The antibody covers a mixed surface on its target, a Sel1 repeat-containing protein from Alphaproteobacteria. Its light chain meets the charged N-terminal segment and a nearby loop, while its heavy chain lies across helices bearing leucines and tyrosines and reaches an acidic patch beyond them.

Target sequence: MGRKDTDLTHYVADRLAAAENGKTDAFYDLGLLYSTGQGVDRDYVQAHKWFNLAAINGLHRAAVDRGELARDMNVRDIAKAQRQAREWLARH

Starting antibody Fv: VH: QVQLVQSGAEVKKPGSSVKVSCKASGGTDRTSTESWVRQAPGQGLEYLGWIFPQLGFPKYNEKFKGRVTITADKSTSTAYMELSSLRSEDTAVYYCARQILLVTRSRPDKNYWGQGTMVTVSS VL: DVVMTQSPLSLPVTLGQPASISCRSSQSLLDSEGDSELYWFQQRPGQSPRRLIYKASNRDSGVPDRFSGSGSGTDFTLKISRVEAEDVGVYYCMQQFDSPPTFGQGTKLEIK

A model of the two together, with the target as the first chain:
Amino acid sequence: MGRKDTDLTHYVADRLAAAENGKTDAFYDLGLLYSTGQGVDRDYVQAHKWFNLAAINGLHRAAVDRGELARDMNVRDIAKAQRQAREWLARH
Amino acid sequence: QVQLVQSGAEVKKPGSSVKVSCKASGGTDRTSTESWVRQAPGQGLEYLGWIFPQLGFPKYNEKFKGRVTITADKSTSTAYMELSSLRSEDTAVYYCARQILLVTRSRPDKNYWGQGTMVTVSS
Amino acid sequence: DVVMTQSPLSLPVTLGQPASISCRSSQSLLDSEGDSELYWFQQRPGQSPRRLIYKASNRDSGVPDRFSGSGSGTDFTLKISRVEAEDVGVYYCMQQFDSPPTFGQGTKLEIK
């Protein structure tokens, strides 16, 4: 699988749209895509946010992956991700 | 630690299909991919495709367009590769391989290969 | 597709001597994080491929330190500082930057 994969880029856009339209199964998918840099540049702040939102919606495995990610994140970025998740919930 | 075990060798006639399995022992596949690579006798390595099992998102080498199907069953930690409309030039050893995509301090980059499955296509 | 070109294709080496294998890609493999998506594999006779080096220069766990990878962008090298009998086999570079992943032609290392 390549980082320039056009099909993956479209898949990320689809998952972002699905999350915006209230499809909570998209949250975990976005966490995986951002944490591994598939279809988007790797972004641990975004990945943590999306895993957090998935975990809040009852997906236990997302909490495990969020914790794994946090081990490689500084405290400032974790706080930023947590804030972005709260802001998401406030708007949706 | 992780071991990939593939199904046994197959002898097939031209025009038929073959489905090779690859079972992973140990751990979840949440951030790993399963890839399929083949090697014709005396030849180099050729990529067929991959799947990200958590997402169910297969991707194929265009060279095999329409003939390769890659699937995964998360409940059994098994991936499958099916090649249809077999020709004699499809005679090869077929390998599955696993790569961990999320690399952290506690999850080092690891790459594992199955033992290979010989598929012989002859009339 | 990204073309991977290895040199040499056949490499007879005296036991205990160094060996060097070159790999060139048709386009840059450098990702946005500064890593080159270039990998080295060893295939011993009758065995499955085994990854030796990931992201150009990182040794996999259990790979002897006589193996080292270097290079960035388009030009890469695998070196074996002192060849041992167990190193006989075919070595492949592979790129994973653009889909589909592609391999070099292979370099057959033999003890002469």

All structures and outcomes here are computed, and none was measured. Residues are numbered sequentially along each chain, without an antibody numbering scheme. Each round makes two swaps in the running best, and they carry forward only if the design improves.

## Round 1

The variant with heavy-chain Lys59Arg and light-chain Lys55Asn is predicted to perform on par with the starting design. Arginine preserves the salt bridges to target Asp5 and Asp7. Asparagine removes a positive charge near target Arg3 and Arg42, which might ease repulsion, but finds no lasting contact.

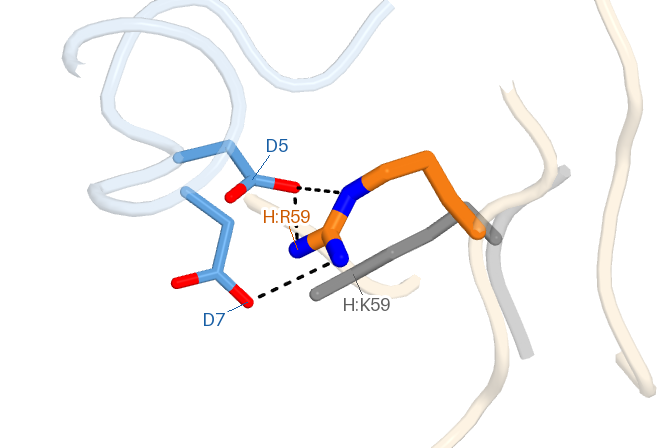
Heavy-chain Lys59Arg beside target Asp5 and Asp7, with the old side chain gray, the new one orange and target residues blue. Here and below, any dashes link polar atoms that lie close in one sampled model; a bond that most other predictions lack is treated as absent in the text.

## Round 2

With heavy-chain Leu101Phe and Arg105Gln applied, predicted binding is reduced. The leucine rested against target Thr36 and Gln38, and the arginine paired with target Asp72. The variant cannot be placed reliably on the target, so its contacts offer no explanation.

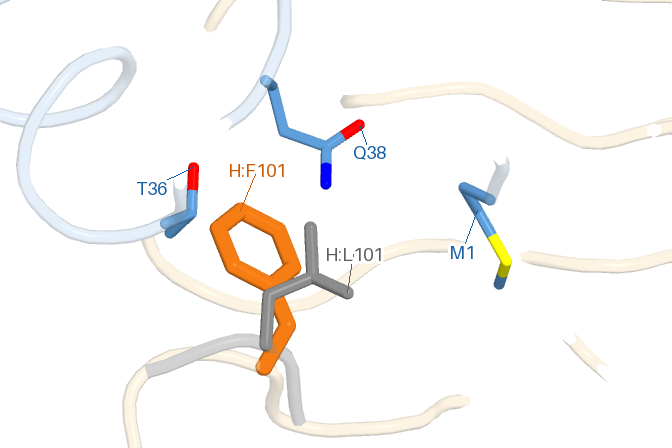
Heavy-chain Leu101Phe with target Met1, Thr36 and Gln38.

## Round 3

Light-chain Phe97Gln and Asp98Asn leave predicted affinity flat. Glutamine gives up the ring's packing against target Lys4 but forms backbone hydrogen bonds with both Arg3 and Lys4, a grip that probably needs no particular side chain. Light-chain position 98 stays peripheral.

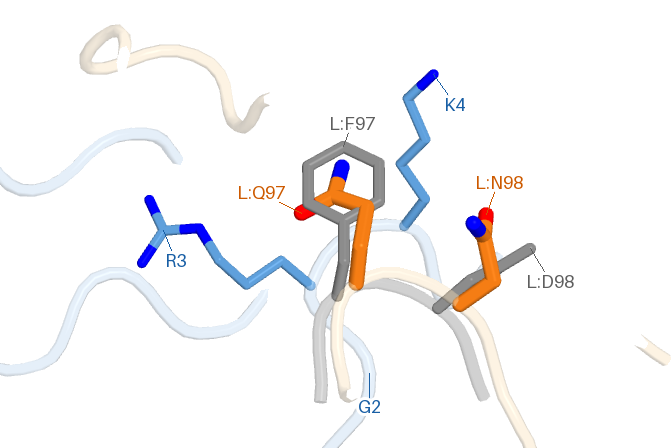
Light-chain Phe97Gln and Asp98Asn with target Gly2, Arg3 and Lys4.

## Round 4

The thing to know about heavy-chain Phe52Trp with light-chain Pro101Ser is that the pair greatly strengthens the modelled interaction. Phenylalanine only grazed target Leu32 and Thr36, whereas tryptophan settles against Leu32, Leu33 and Gln38. Its larger ring plausibly fills space over this largely hydrophobic patch. Serine, like proline, just brushes target Met1. Both swaps enter the running best.

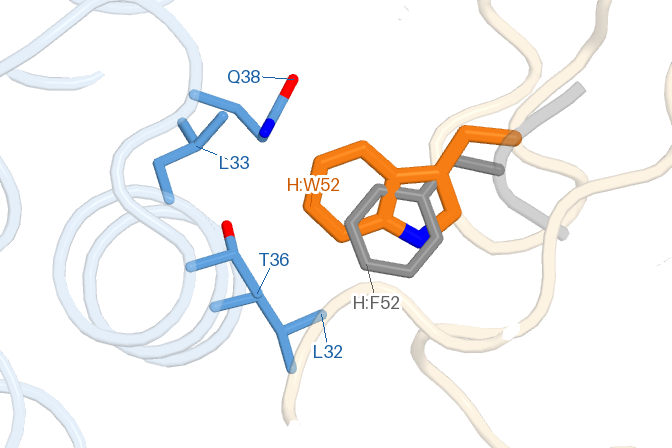
Heavy-chain Phe52Trp with target Leu32, Leu33, Thr36 and Gln38.

## Round 5

Swap in light-chain Asp98Glu and Ser101Tyr, and the antibody is expected to bind much like the running best. Both positions only skim the target's N-terminal segment before and after, which may be why larger side chains make little difference.

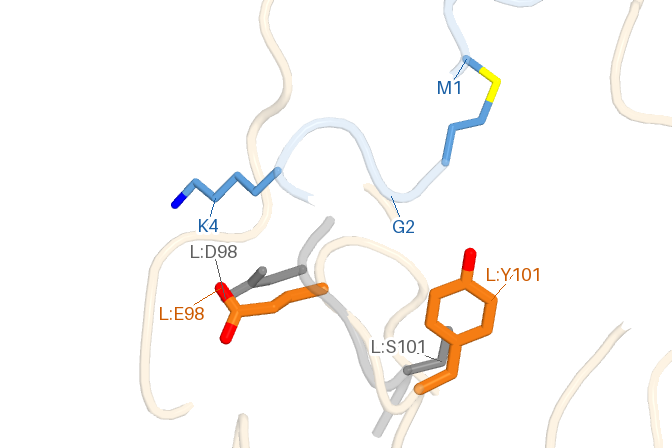
Light-chain Asp98Glu and Ser101Tyr with target Met1, Gly2 and Lys4.

## Round 6

Heavy-chain Arg107Gly with light-chain Asp31Ile leaves the computed stability of the complex about unchanged. Glycine drops salt bridges to target Asp65 and Glu68, and isoleucine still lies against target Arg3 without pairing with its charge. These bridges may add little, as is common where water competes for charged groups.

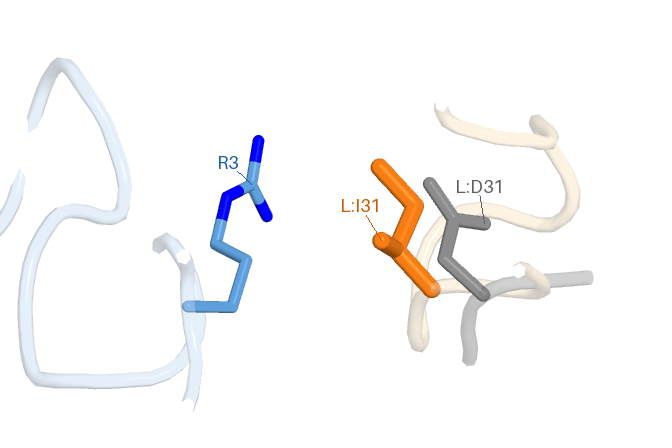
Light-chain Asp31Ile with target Arg3.

## Round 7

Against the target, the light-chain Gln27Met and Asp31Leu variant is predicted to match the running best. Methionine loses a marginal contact with target Lys4. Leucine keeps the packing against target Arg3 without the salt bridge, again suggesting that this charge pair is dispensable.

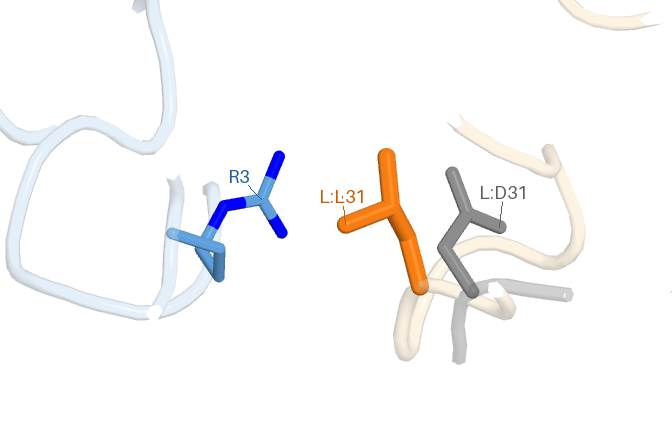
Light-chain Asp31Leu with target Arg3.

## Round 8

With heavy-chain Thr33Asn and light-chain Ser32Gly, binding is expected to weaken. Asparagine, like threonine, hardly reaches target Met1, and glycine loses only a faint touch on target Arg3. The cost may be indirect, since heavy-chain Trp52 slips off target Leu33 and heavy-chain Leu101 off target Gln38.

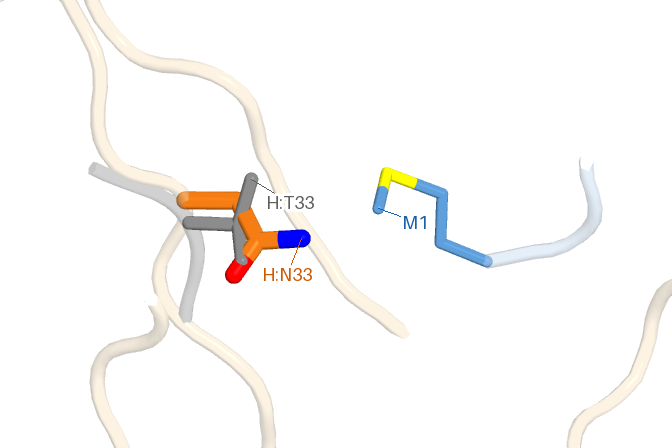
Heavy-chain Thr33Asn with target Met1.

## Round 9

After heavy-chain Arg105Lys and light-chain Phe97Leu, predicted affinity holds level. Lysine trades the arginine's bonds to target Arg71 and Asp72 for contacts with Arg42 and Tyr44, while heavy-chain Thr104 picks up target Asp72, perhaps compensating. Leucine preserves the backbone bond to target Arg3 and the packing against Lys4.

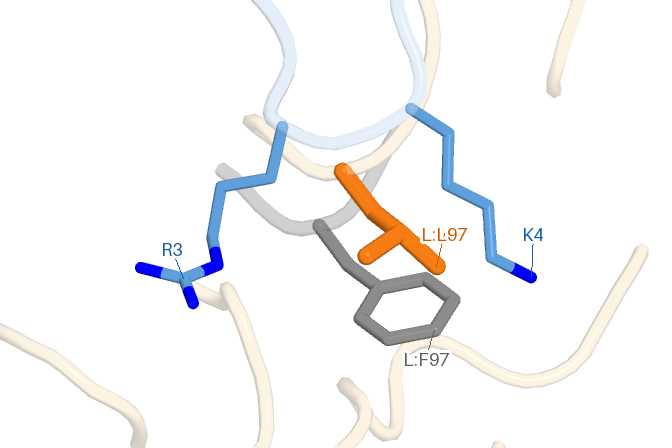
Light-chain Phe97Leu with target Arg3 and Lys4.

## Round 10

Heavy-chain Trp52Phe and Ser106Gly together sharply weaken the modelled interaction. The smaller ring loses its hold on target Leu32, Leu33 and Gln38, whereas the serine had only glancing contact with target Glu68 and Arg71. This mirrors round 4 and points toward the tryptophan, though neither round tests it alone.

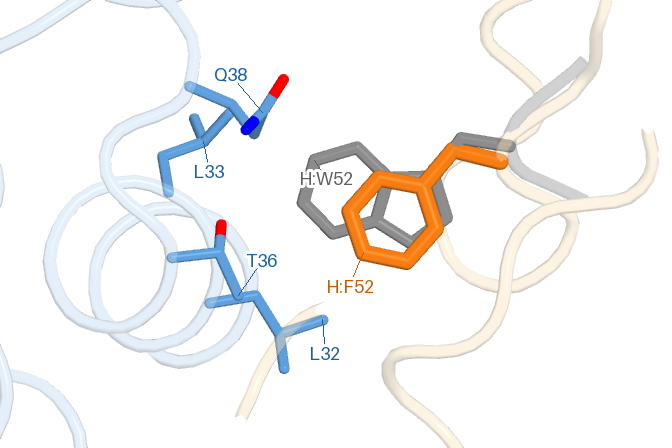
Heavy-chain Trp52Phe with target Leu32, Leu33, Thr36 and Gln38.

## Round 11

Swap in heavy-chain Trp50Ile and light-chain Glu37Leu, and the prediction is a weaker binder. Tryptophan spanned target Met1 and Leu8, but the smaller isoleucine reaches only Met1. The new leucine also loses the glutamate's contact with target Arg3. Either loss could be responsible.

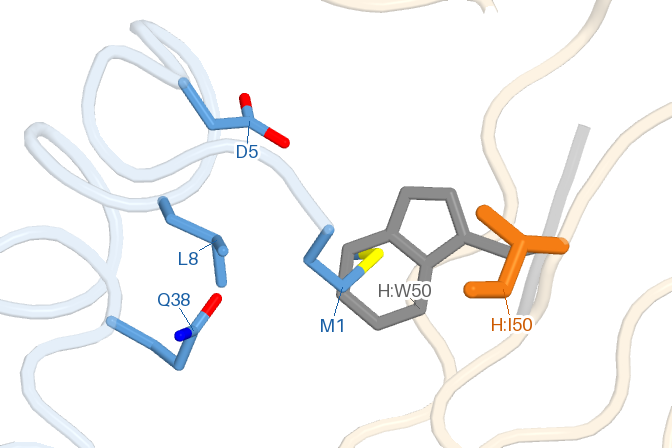
Heavy-chain Trp50Ile with target Met1, Asp5, Leu8 and Gln38.

## Round 12

Heavy-chain Trp52Asn with Phe57Val strongly destabilizes the computed complex. Asparagine leaves target Leu32 and Leu33 and scarcely meets Gln38. Valine keeps target Tyr11 but no longer reaches Asp7 or Leu8. Small side chains apparently cannot cover these helices as the broad rings do.

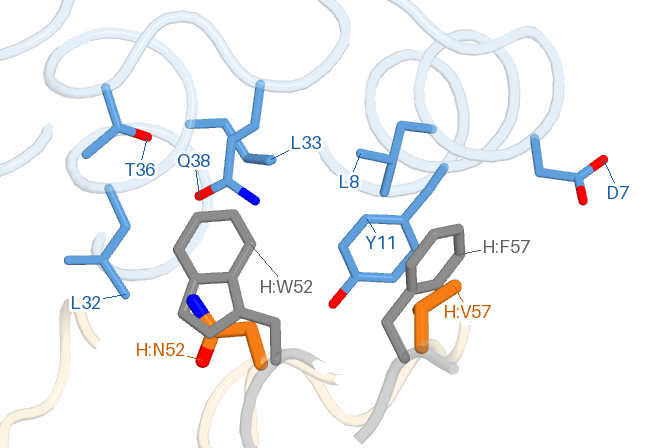
Heavy-chain Trp52Asn and Phe57Val with target Asp7, Leu8, Tyr11, Leu32, Leu33 and Gln38.

## Round 13

The variant with heavy-chain Leu101Ile and light-chain Asp31Glu is predicted to perform worse than the running best. Isoleucine keeps target Thr36 but exchanges Gln38 for Met1, and glutamate retains the bridge to target Arg3. Heavy-chain Trp50 and Trp52 lose target Leu8 and Leu33 respectively, so branching nearer the backbone may disturb neighboring packing, although the glutamate could also contribute.

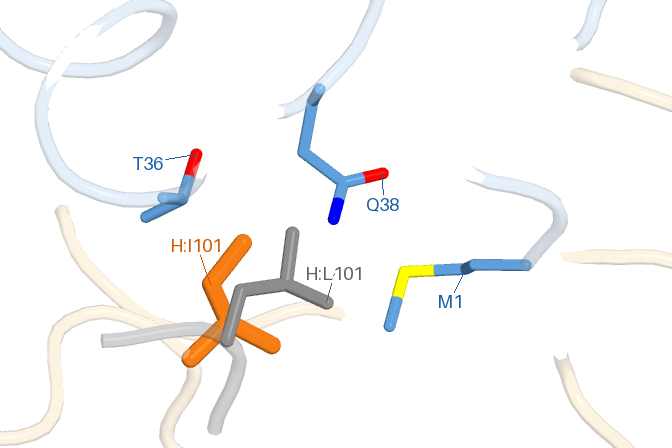
Heavy-chain Leu101Ile with target Met1, Thr36 and Gln38.

## Round 14

With heavy-chain Leu55Asn and light-chain Asp31Glu applied, predicted binding falls steeply. Leucine nestled among target Tyr11, Asp29 and Leu33, while asparagine holds only Tyr11. A polar amide probably suits this greasy site poorly. The glutamate also moves its salt bridge from target Arg3 to Arg42, so the blame may be shared.

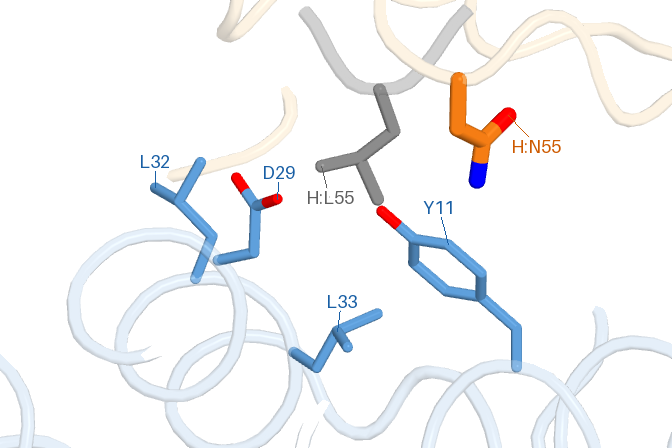
Heavy-chain Leu55Asn with target Tyr11, Asp29, Leu32 and Leu33.

## Round 15

Heavy-chain Leu102Thr and Thr104Leu send predicted affinity up. At position 104, threonine barely reached the target, whereas leucine lies along target Glu68, Leu69 and Asp72. Even an acidic helix offers nonpolar surface, and covering it may explain the gain. The new threonine at 102 loosens its contact with target Ser35, which heavy-chain Val103 takes over. Both swaps join the running best.

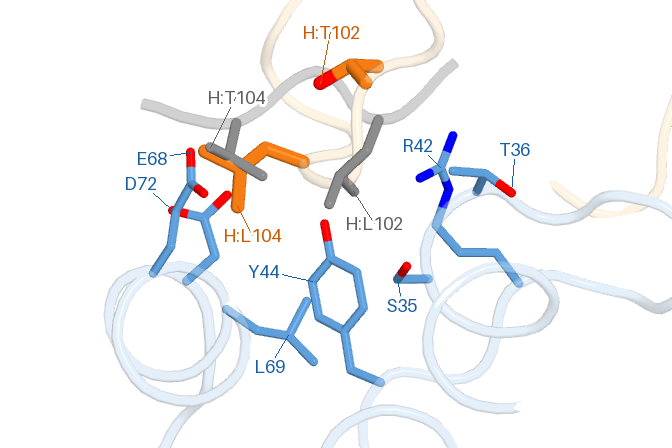
Heavy-chain Thr104Leu and Leu102Thr with target Ser35, Tyr44, Glu68, Leu69 and Asp72.

## Round 16

Heavy-chain Gln99Glu and light-chain Ser99Asp leave the modelled interaction about as strong as before. Glutamate eases away from target Met1. Aspartate gains a hydrogen bond to the backbone of target Gly2 but puts negative charge beside Asp5, and these effects may cancel.

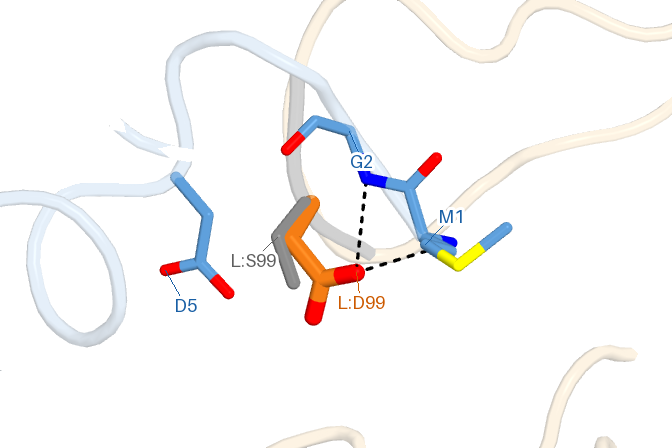
Light-chain Ser99Asp with target Met1, Gly2 and Asp5.

## Round 17

Swap in heavy-chain Gln99Glu and light-chain Asp98Glu, and expected binding ends up much like that of the running best. This time the heavy-chain glutamate stays against target Met1. The light-chain glutamate loses the aspartate's salt bridge to target Lys4, seemingly another expendable charge pair.

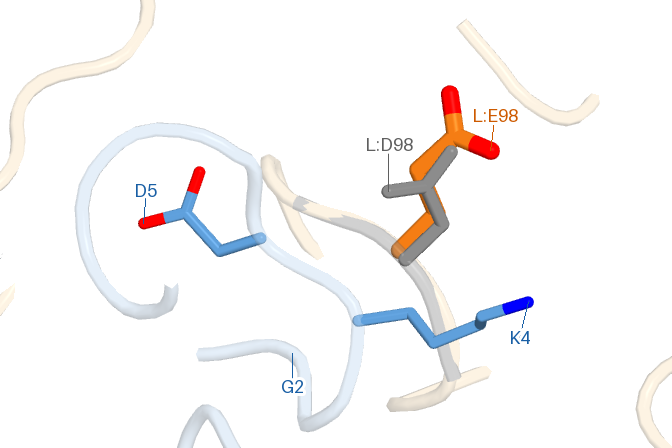
Light-chain Asp98Glu with target Gly2, Lys4 and Asp5.

## What this target wants

The overall best is the round 15 design, predicted to bind far better than the start. It carries heavy-chain Phe52Trp, Leu102Thr and Thr104Leu, plus light-chain Pro101Ser.

Final sequence: VH: QVQLVQSGAEVKKPGSSVKVSCKASGGTDRTSTESWVRQAPGQGLEYLGWIWPQLGFPKYNEKFKGRVTITADKSTSTAYMELSSLRSEDTAVYYCARQILTVLRSRPDKNYWGQGTMVTVSS VL: DVVMTQSPLSLPVTLGQPASISCRSSQSLLDSEGDSELYWFQQRPGQSPRRLIYKASNRDSGVPDRFSGSGSGTDFTLKISRVEAEDVGVYYCMQQFDSPSTFGQGTKLEIK

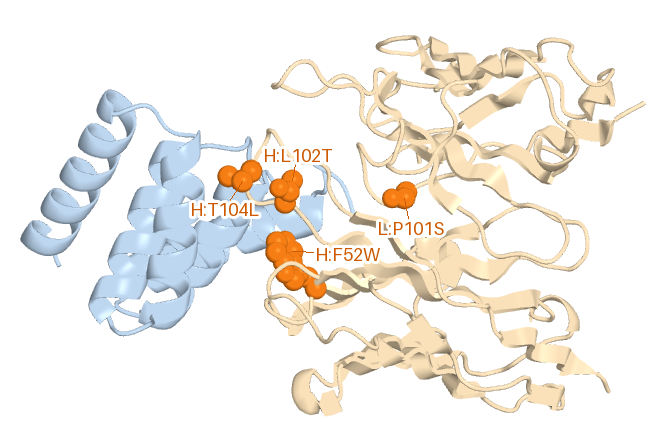
The final complex, with the target pale blue, the antibody pale orange and the side chains that differ from the start as orange spheres.

The predictions favor broad hydrophobic coverage by the second heavy-chain binding loop: Trp52 over target Leu32 and Leu33, Trp50 over target Met1 and Leu8, and Leu55 and Phe57 around target Tyr11. In the third heavy-chain loop, they favor keeping Leu101 and pairing Thr102 with a leucine at 104 that reaches target Leu69. Because the swaps came in pairs, each residue's share is an inference.

The light chain appears more permissive at positions 97, 98, 99 and 101, and several salt bridges can go at little predicted cost. What the predictions discourage most is shrinking the aromatic side chains of the second heavy-chain loop or making its hydrophobic residues polar. Even mild swaps elsewhere deserve caution if they pull those rings off the target's leucines.